# Mutating an antibody Fv against PqqA binding protein 2

The target is PqqA binding protein 2 from Pseudomonas putida: MNLIDRQQALALGRGLRLDWEPRKACHVLLYAGGIIELNASAGWVLELLDGHSTVATVIDRLAQRFPNVPGLEEDVLAFLEVARAKSWIE

Starting Fv, with heavy (HC) and light (LC) chains each numbered sequentially: VH: EVQLVESGGGLVQPGGSLRLSCAASGFYIIYYGMNWVRQAPGKGLEWVGQIKRKSDNYTTHYAESVKGRFTISRDDSKNSLYLQMNSLKTEDTAVYYCARAEQDFVPIESYWGQGTTVTVSS VL: DIVMTQTPLSLSVTPGQPASISCKSSQSLLNSNGKNLLNWVLQKPGQSPQRLIYEASNRDSGVPDRFSGSGSGTDFTLKISRVEAEDVGVYYCMQYYSNPTFGQGTKLEIK

Backbone model:
């Protein structure tokens, strides 16, 4: 089992860009073959991935912004696992 | 590829017991709560119960119709979910599905298994 | 338990025409973060259920834009702007504000 390490720093995968699409009011993930529309929370998580901040730091920032969300940490970890499996992050 | 595969269904007499399994592949269930949902022949979907993930202390919740008779368990190291059904009644006859539970903060992709059939009959 | 009431329970629709399904909950599904914890689920003939809409109004990946969800609190609607043959099946609303519960289902058929 290769779980996400809370002490690692993550960034968007090579060749990917996170952008805001005003017409749909959502973040999008741009890649050479197209565009992926993101739900709001996925966008908020990916925005914080700068290659320097640890996963723990990203979770702390989200918890400060959303203080009354039980299970926020595990939701973020579950999403990061999905994003890694999709090569959206590295 | 993400898959959920239920197994263990079959024919059982009223008052009997049966144990269902749900094997996950393509993702780690340790991050998710897991549901059992059933569908009696020709009827709608009925939630059976849920087991929370590790961070929520693996707590379990059940529909009133099965409380005290059904027990949900999981083995995260085997990536598997289980449903122990005791004191079975004819109204428990259904296709049983496992599914990932919803998450509040980050919505996740929805996955359902193919279902396994339980028939409770004399 | 939160009771989910769907109307109608059956629809027969000419291809290309719109369809609308109502779902009402016995209590508000709006959480403290402004999210409505309501999904729409489709079960096509002979298939497992699949989610179409989450959080009342967000389409899942691969769901055509002719499907739209709306509503908040206790009143929710699924609309199909132009029904196609592949849309046949039973549509359920489902809440996950508490222990999940489903509506009775709405069977959509092609006339």
């Amino acid at each position: 089992m290769n779980l996400i390490d809370r002490q690692q720093a993550l960034a968007l995968g090579r060749g990917l860009r996170l952008d805001w699409e005003p017409r749909k009011a959502c973040h999008v993930l741009l890649y050479a073959g197209g565009i992926i529309e993101l739900n709001a929370s996925a966008g908020w998580v990916l925005e914080l991935l700068d290659g320097h901040s640890t996963v723990a730091t990203v979770i702390d920032r989200l918890a400060q912004r959303f203080p009354n969300v039980p299970g926020l940490e595990e939701d973020v970890l579950a999403f990061l696992e999905v994003a890694r499996a999709k090569s959206w992050i590295e | 590829e993400v898959q959920l595969v239920e197994s263990g269904g079959g024919l059982v007499q009223p008052g009997g017991s049966l144990r269902l399994s749900c094997a996950a592949s393509g993702f780690y269930i340790i991050y998710y709560g897991m549901n059992w949902v059933r569908q009696a022949p020709g009827k709608g979907l009925e939630w059976v119960g849920q087991i929370k993930r590790k961070s929520d202390n693996y707590t379990t919740h059940y529909a009133e119709s099965v409380k005290g008779r059904f027990t949900i368990s999981r083995d995260d190291s085997k990536n598997s979910l289980y449903l122990q059904m005791n004191s079975l009644k004819t109204e428990d006859t259904a296709v049983y599905y496992c599914a990932r539970a919803e998450q509040d903060f980050v919505p996740i992709e929805s996955y359902w298994g193919q279902g396994t059939t339980v028939t409770v009959s004399s | 338990d939160i009771v989910m009431t769907q109307t109608p329970l059956s629809l027969s629709v000419t291809p290309g025409q719109p369809a609308s399904i109502s779902c009402k909950s016995s209590q508000s599904l709006l959480n403290s973060n402004g999210k409505n914890l309501l999904n729409w689920v489709l079960q096509k003939p002979g298939q497992s259920p699949q989610r179409l809409i989450y959080e009342a109004s967000n389409r899942d990946s691969g769901v055509p834009d002719r499907f739209s969800g709306s509503g908040s609190g206790t009143d929710f609607t699924l609309k199909i702007s132009r029904v196609e043959a592949e849309d046949v099946g039973v549509y359920y609303c489902m809440q996950y504000y508490s222990n999940p519960t489903f509506g009775q289902g709405t069977k959509l058929e092609i006339k």

Every gain, loss and tie below, like every structure, is a computational estimate rather than a measurement.

## Trial 1: HC Q103->N / LC S61->Y

HC Q103, in CDR-H3, rests against target D75, while LC S61, in CDR-L2, has no stable contact. The double mutant ranks better and becomes the parent.

HC N103 holds the same contact with a shorter amide, and LC Y61 reaches target I36. Nearby, HC V106 picks up target A42. The added nonpolar contact may explain the gain, but neither mutation can be credited alone.

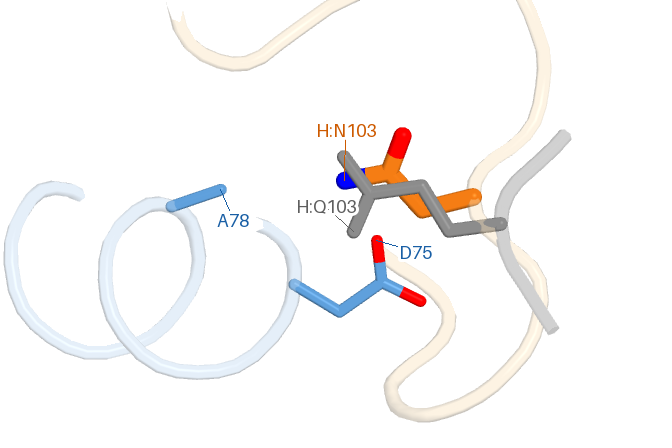
HC Q103->N beside target D75 and A78, with the old side chain gray, the new one orange and target residues blue. Each close-up shows one of several predicted models, with close polar atoms joined by dashes; the text goes by what most predictions agree on, which may be fewer bonds.

## Trial 2: HC Y28->I / LC Y61->D

HC Y28, in CDR-H1, lies along target M1, N2 and L3, and hydrogen-bonds to the M1 backbone and, through its own backbone, to target E81. LC Y61 touches target I36. This pair is expected to reduce affinity, so the parent stays.

HC I28 still covers the target's N-terminus, but its nonpolar side chain cannot bond to M1. LC D61 gives up target I36 and only grazes K86. Either loss could account for the result.

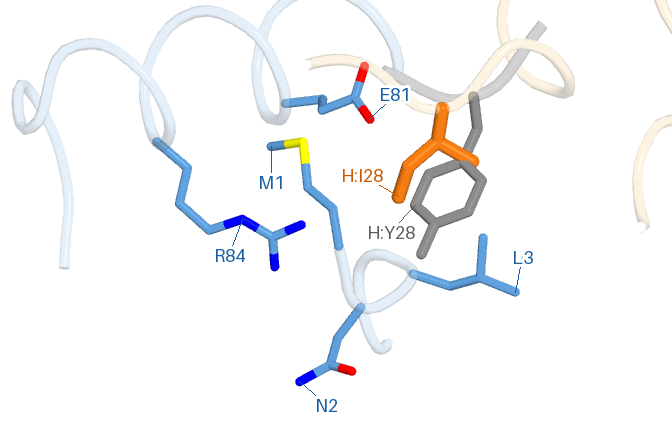
HC Y28->I with target M1, N2, L3, E81 and R84.

## Trial 3: HC D104->G

HC D104, in CDR-H3, hydrogen-bonds to target D75 through its backbone. With glycine here the design ranks about the same, and the parent is kept.

The bond survives, as it needs no side chain. The aspartate apparently offers little net benefit beside an acidic target residue.

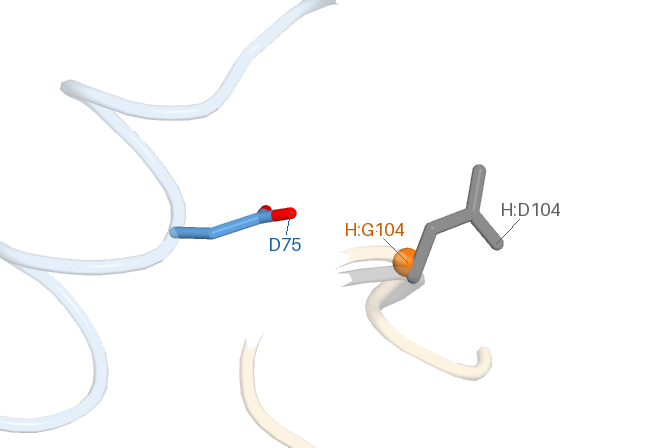
HC D104->G next to target D75.

## Trial 4: HC Y28->M / HC R53->A

HC Y28 covers the target's N-terminus. HC R53, in CDR-H2, forms a salt bridge with target D75, touches E74 and bonds to the G71 backbone. The variant underperforms in silico and is dropped.

HC M28 retains contact with target M1 and L3 but makes no hydrogen bonds. HC A53 contacts only target E74, partly through a backbone bond. Losing polar contacts in two loops is a plausible cause, though their shares are unknown.

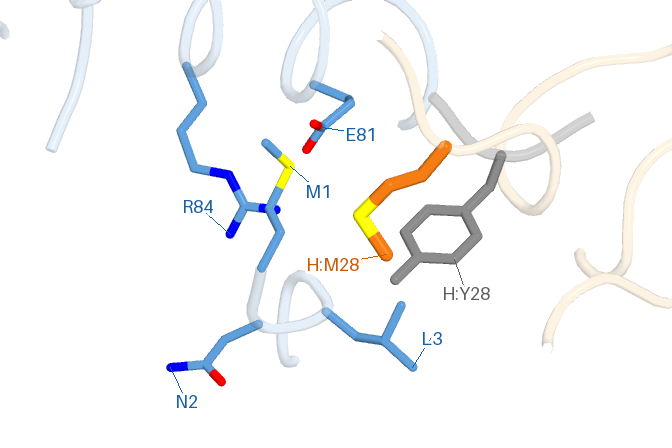
HC Y28->M among target M1, N2, L3, E81 and R84.

## Trial 5: HC N103->Y / HC F105->D

HC N103 touches target D75. HC F105, also in CDR-H3, sits among target W44, F66, V69, L72 and V76, with backbone bonds to S41 and D75. The result ranks far worse, and the parent stands.

The Fv can no longer be placed reliably, so new contacts cannot be read. Burying a carboxylate in a hydrophobic pocket is costly, which makes HC D105 the likelier culprit, but the bulkier HC Y103 may contribute.

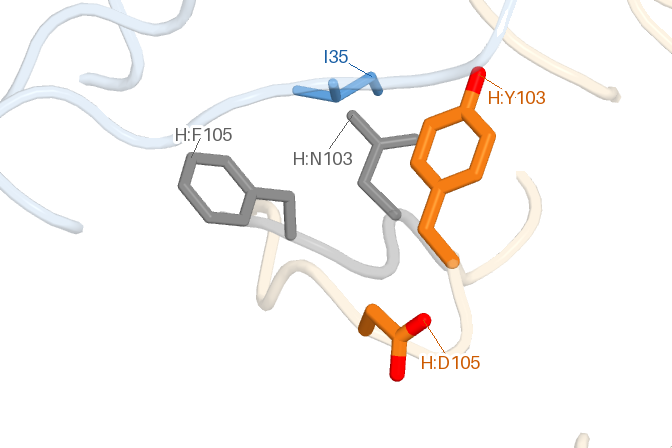
HC N103->Y / HC F105->D with target I35, the old binder overlaid on the new pose.

## Trial 6: HC P107->L

HC P107, in CDR-H3, leans on target N39 and makes a backbone hydrogen bond to it. Leucine is expected to hurt and is not adopted.

HC L107 keeps the bond but loses the packing, and HC F105 loses target V69. HC D104 also sits close to the like charge of target D75. Proline's rigidity may help hold the loop in a shape that fits.

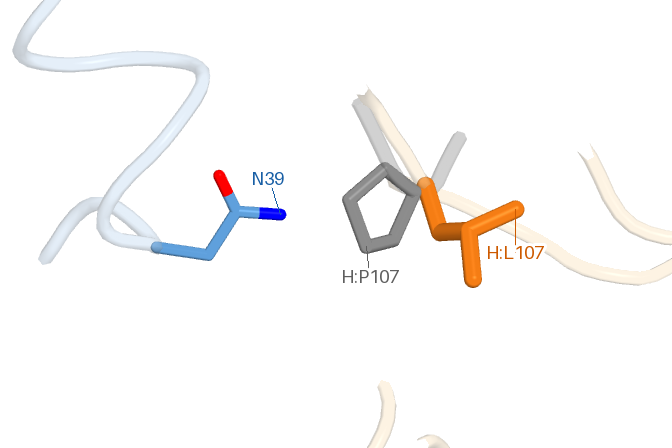
HC P107->L beside target N39.

## Trial 7: HC Y28->L / HC Y31->W

In CDR-H1, HC Y28 lies on the target's N-terminus, and HC Y31 spans target L3 and the helix residues L77, A78 and E81. The pair is expected to reduce affinity sharply and is discarded.

No dependable binding mode emerges. Leucine lacks the ring and hydroxyl, and tryptophan may be too large for its site, but there are no contacts to test either idea.

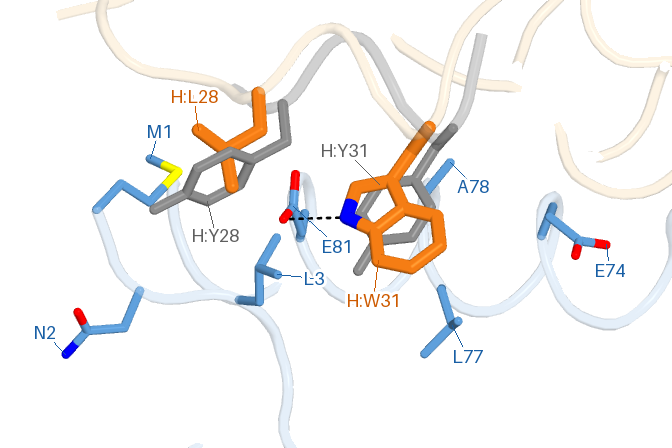
HC Y28->L / HC Y31->W with target M1, N2, L3, E74, L77, A78 and E81.

## Trial 8: HC F27->V / HC Y31->K

HC F27, in CDR-H1, only brushes target M1 and E81, whereas HC Y31 lies against L3, L77, A78 and E81. This variant underperforms badly in silico, leaving the parent in place.

HC V27 makes no lasting contact. HC K31 gains a salt bridge to target E74 but keeps only A78 of its former partners, and HC Y28 loses target N2 and L3. The charge pair seems a poor trade for aromatic packing, although HC V27 could also unsettle the loop.

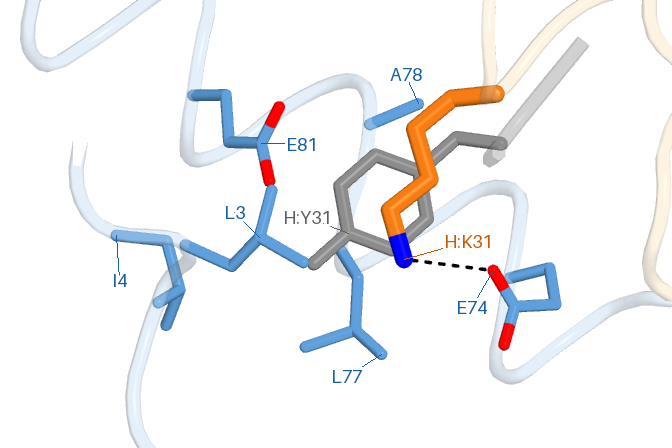
HC Y31->K with target L3, I4, E74, L77, A78 and E81.

## Trial 9: HC R53->Y / HC I108->M

HC R53 pairs with target D75 and contacts G71 and E74. HC I108, in CDR-H3, touches target F79. Together the mutations are expected to enhance affinity, and this becomes the parent.

HC Y53 gives up the salt bridge and lies against target G71 and E74, while HC S55 gains a hydrogen bond to E74. HC M108 reaches target A78 and V82 as well as F79. Broader packing along this helix may outweigh the lost charge pair, though neither mutation is tested separately.

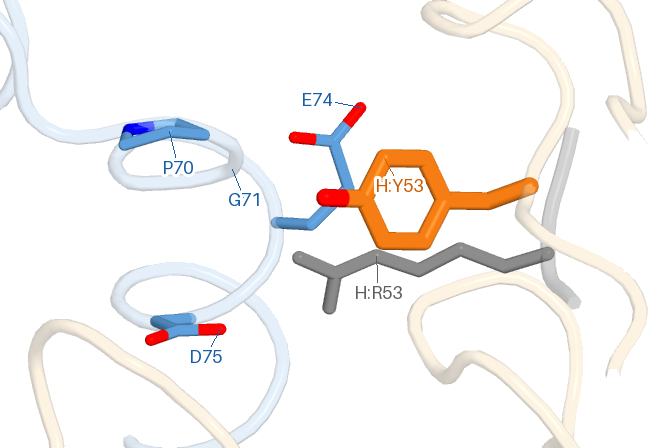
HC R53->Y near target P70, G71, E74 and D75.

## Trial 10: HC Y28->K / HC Y31->K

Between them, these tyrosines now cover target M1, N2, L3, E74, L77, A78 and E81. The lysine pair ranks far worse and is set aside.

The predicted complex is too uncertain to yield contacts. Lysines might seem suited to the target's glutamates, but much of this patch is nonpolar and probably prefers flat rings.

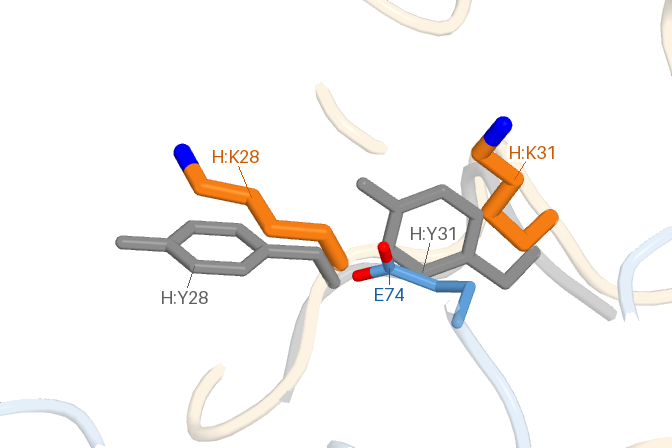
HC Y28->K / HC Y31->K with target E74, the old binder overlaid on the new pose.

## Trial 11: HC D104->Y

HC D104 still meets target D75 only through a backbone bond. Tyrosine outperforms it in silico and is carried forward in the new parent.

HC Y104 keeps that bond without adding a contact of its own, and HC Y53 gains a hydrogen bond to the target G71 backbone. The contacts do not clearly explain the gain. Removing negative charge near target D75 may help, but glycine did that too and tied, so loop shape or stiffness may also matter.

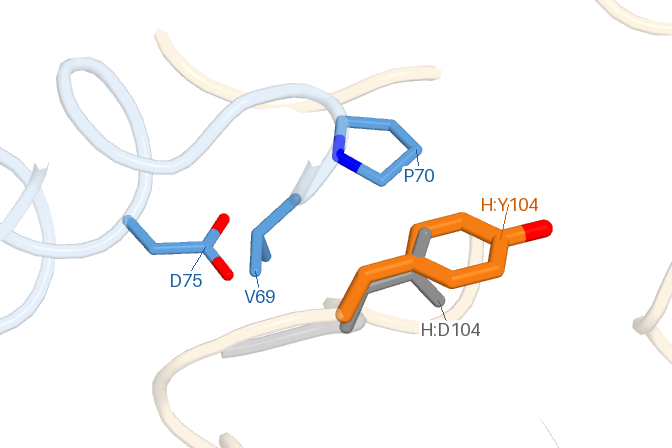
HC D104->Y with target V69, P70 and D75.

## Trial 12: HC F105->I / HC P107->T

HC F105 fills the pocket of target W44, L62, F66, V69, L72 and V76, while HC P107 now just skims target N39. The pair is expected to hurt slightly and is not kept.

HC I105 reaches only target W44, F66 and V69 and loses its backbone bonds, while HC T107 gains one to target S41. A smaller hydrophobe seems to fill the pocket partly, which would explain a milder penalty than in the variant with aspartate here.

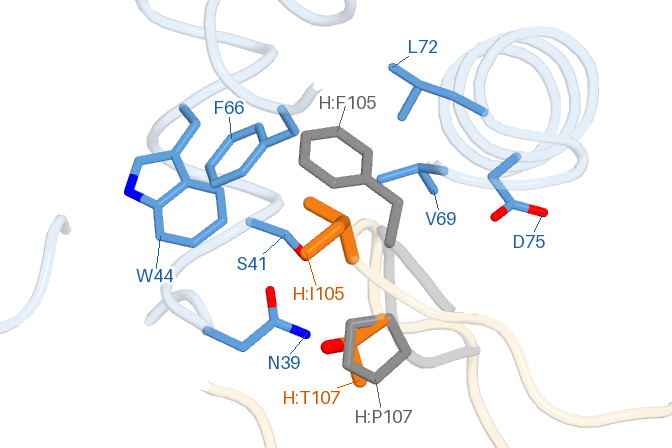
HC F105->I / HC P107->T with target N39, S41, W44, F66, V69, L72 and D75.

## Trial 13: HC Y53->R / HC M108->I

These mutations restore two starting residues. HC Y53 contacts target G71 and E74, and HC M108 covers target A78, F79 and V82. The reversion ranks far worse, so the parent is retained.

HC R53 recovers its salt bridge to target D75, but HC I108 has no persistent contact. HC F105 also loses target L62, and HC V106 its backbone bond to target D75. The salt bridge apparently cannot make up for a less well seated CDR-H3.

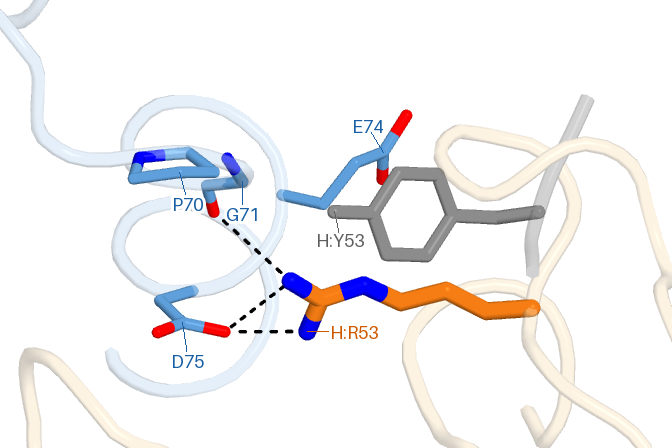
HC Y53->R near target P70, G71, E74 and D75.

## Trial 14: HC I30->Y / HC M108->V

HC I30, in CDR-H1, touches target L3, and HC M108 touches target A78, F79 and V82. Predicted affinity is essentially unchanged, and the parent stays.

HC Y30 keeps target L3, HC V108 keeps only F79, and HC V106 gains A42. Either methionine's extra reach is dispensable or the other changes compensate, so HC M108 alone should not be credited for trial 9.

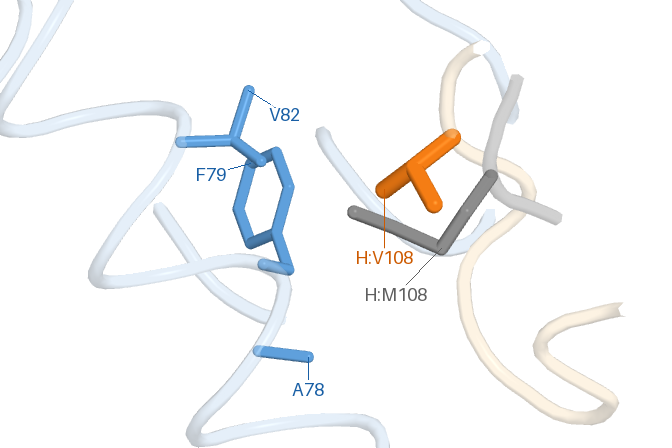
HC M108->V beside target A78, F79 and V82.

## The resulting design and what the target wants

The best design comes from trial 11 and ranks far better than the start. It carries HC R53->Y / HC Q103->N / HC D104->Y / HC I108->M / LC S61->Y, and its interface is predicted with confidence.

Final sequence: VH: EVQLVESGGGLVQPGGSLRLSCAASGFYIIYYGMNWVRQAPGKGLEWVGQIKYKSDNYTTHYAESVKGRFTISRDDSKNSLYLQMNSLKTEDTAVYYCARAENYFVPMESYWGQGTTVTVSS VL: DIVMTQTPLSLSVTPGQPASISCKSSQSLLNSNGKNLLNWVLQKPGQSPQRLIYEASNRDYGVPDRFSGSGSGTDFTLKISRVEAEDVGVYYCMQYYSNPTFGQGTKLEIK

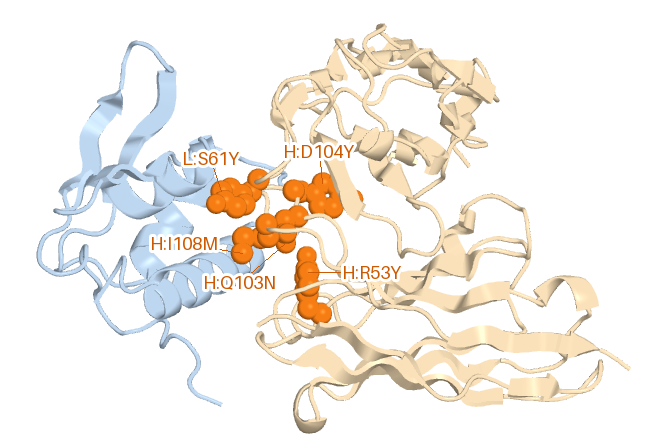
The final complex, with the target pale blue, the binder pale orange and side chains that differ from the start as orange spheres.

The predictions favor an interface carried by the heavy chain. At its center is a large hydrophobe at HC 105, best as phenylalanine among those tried, in the pocket around target W44 and F66. HC N103 and the backbone of HC 104 to 106 hydrogen-bond to target D75. Tyrosine is preferred at HC 104 and proline at HC 107, with nonpolar side chains at HC 106 and 108 against target F79.

Around that core, the predictions favor tyrosines at HC 28 and 31 over the target's N-terminus and adjoining helix, and HC Y53 by target G71 and E74, paired with HC M108. They argue against putting charge in the pocket, replacing those two CDR-H1 tyrosines, or trading packing for salt bridges just because the target helix is acidic.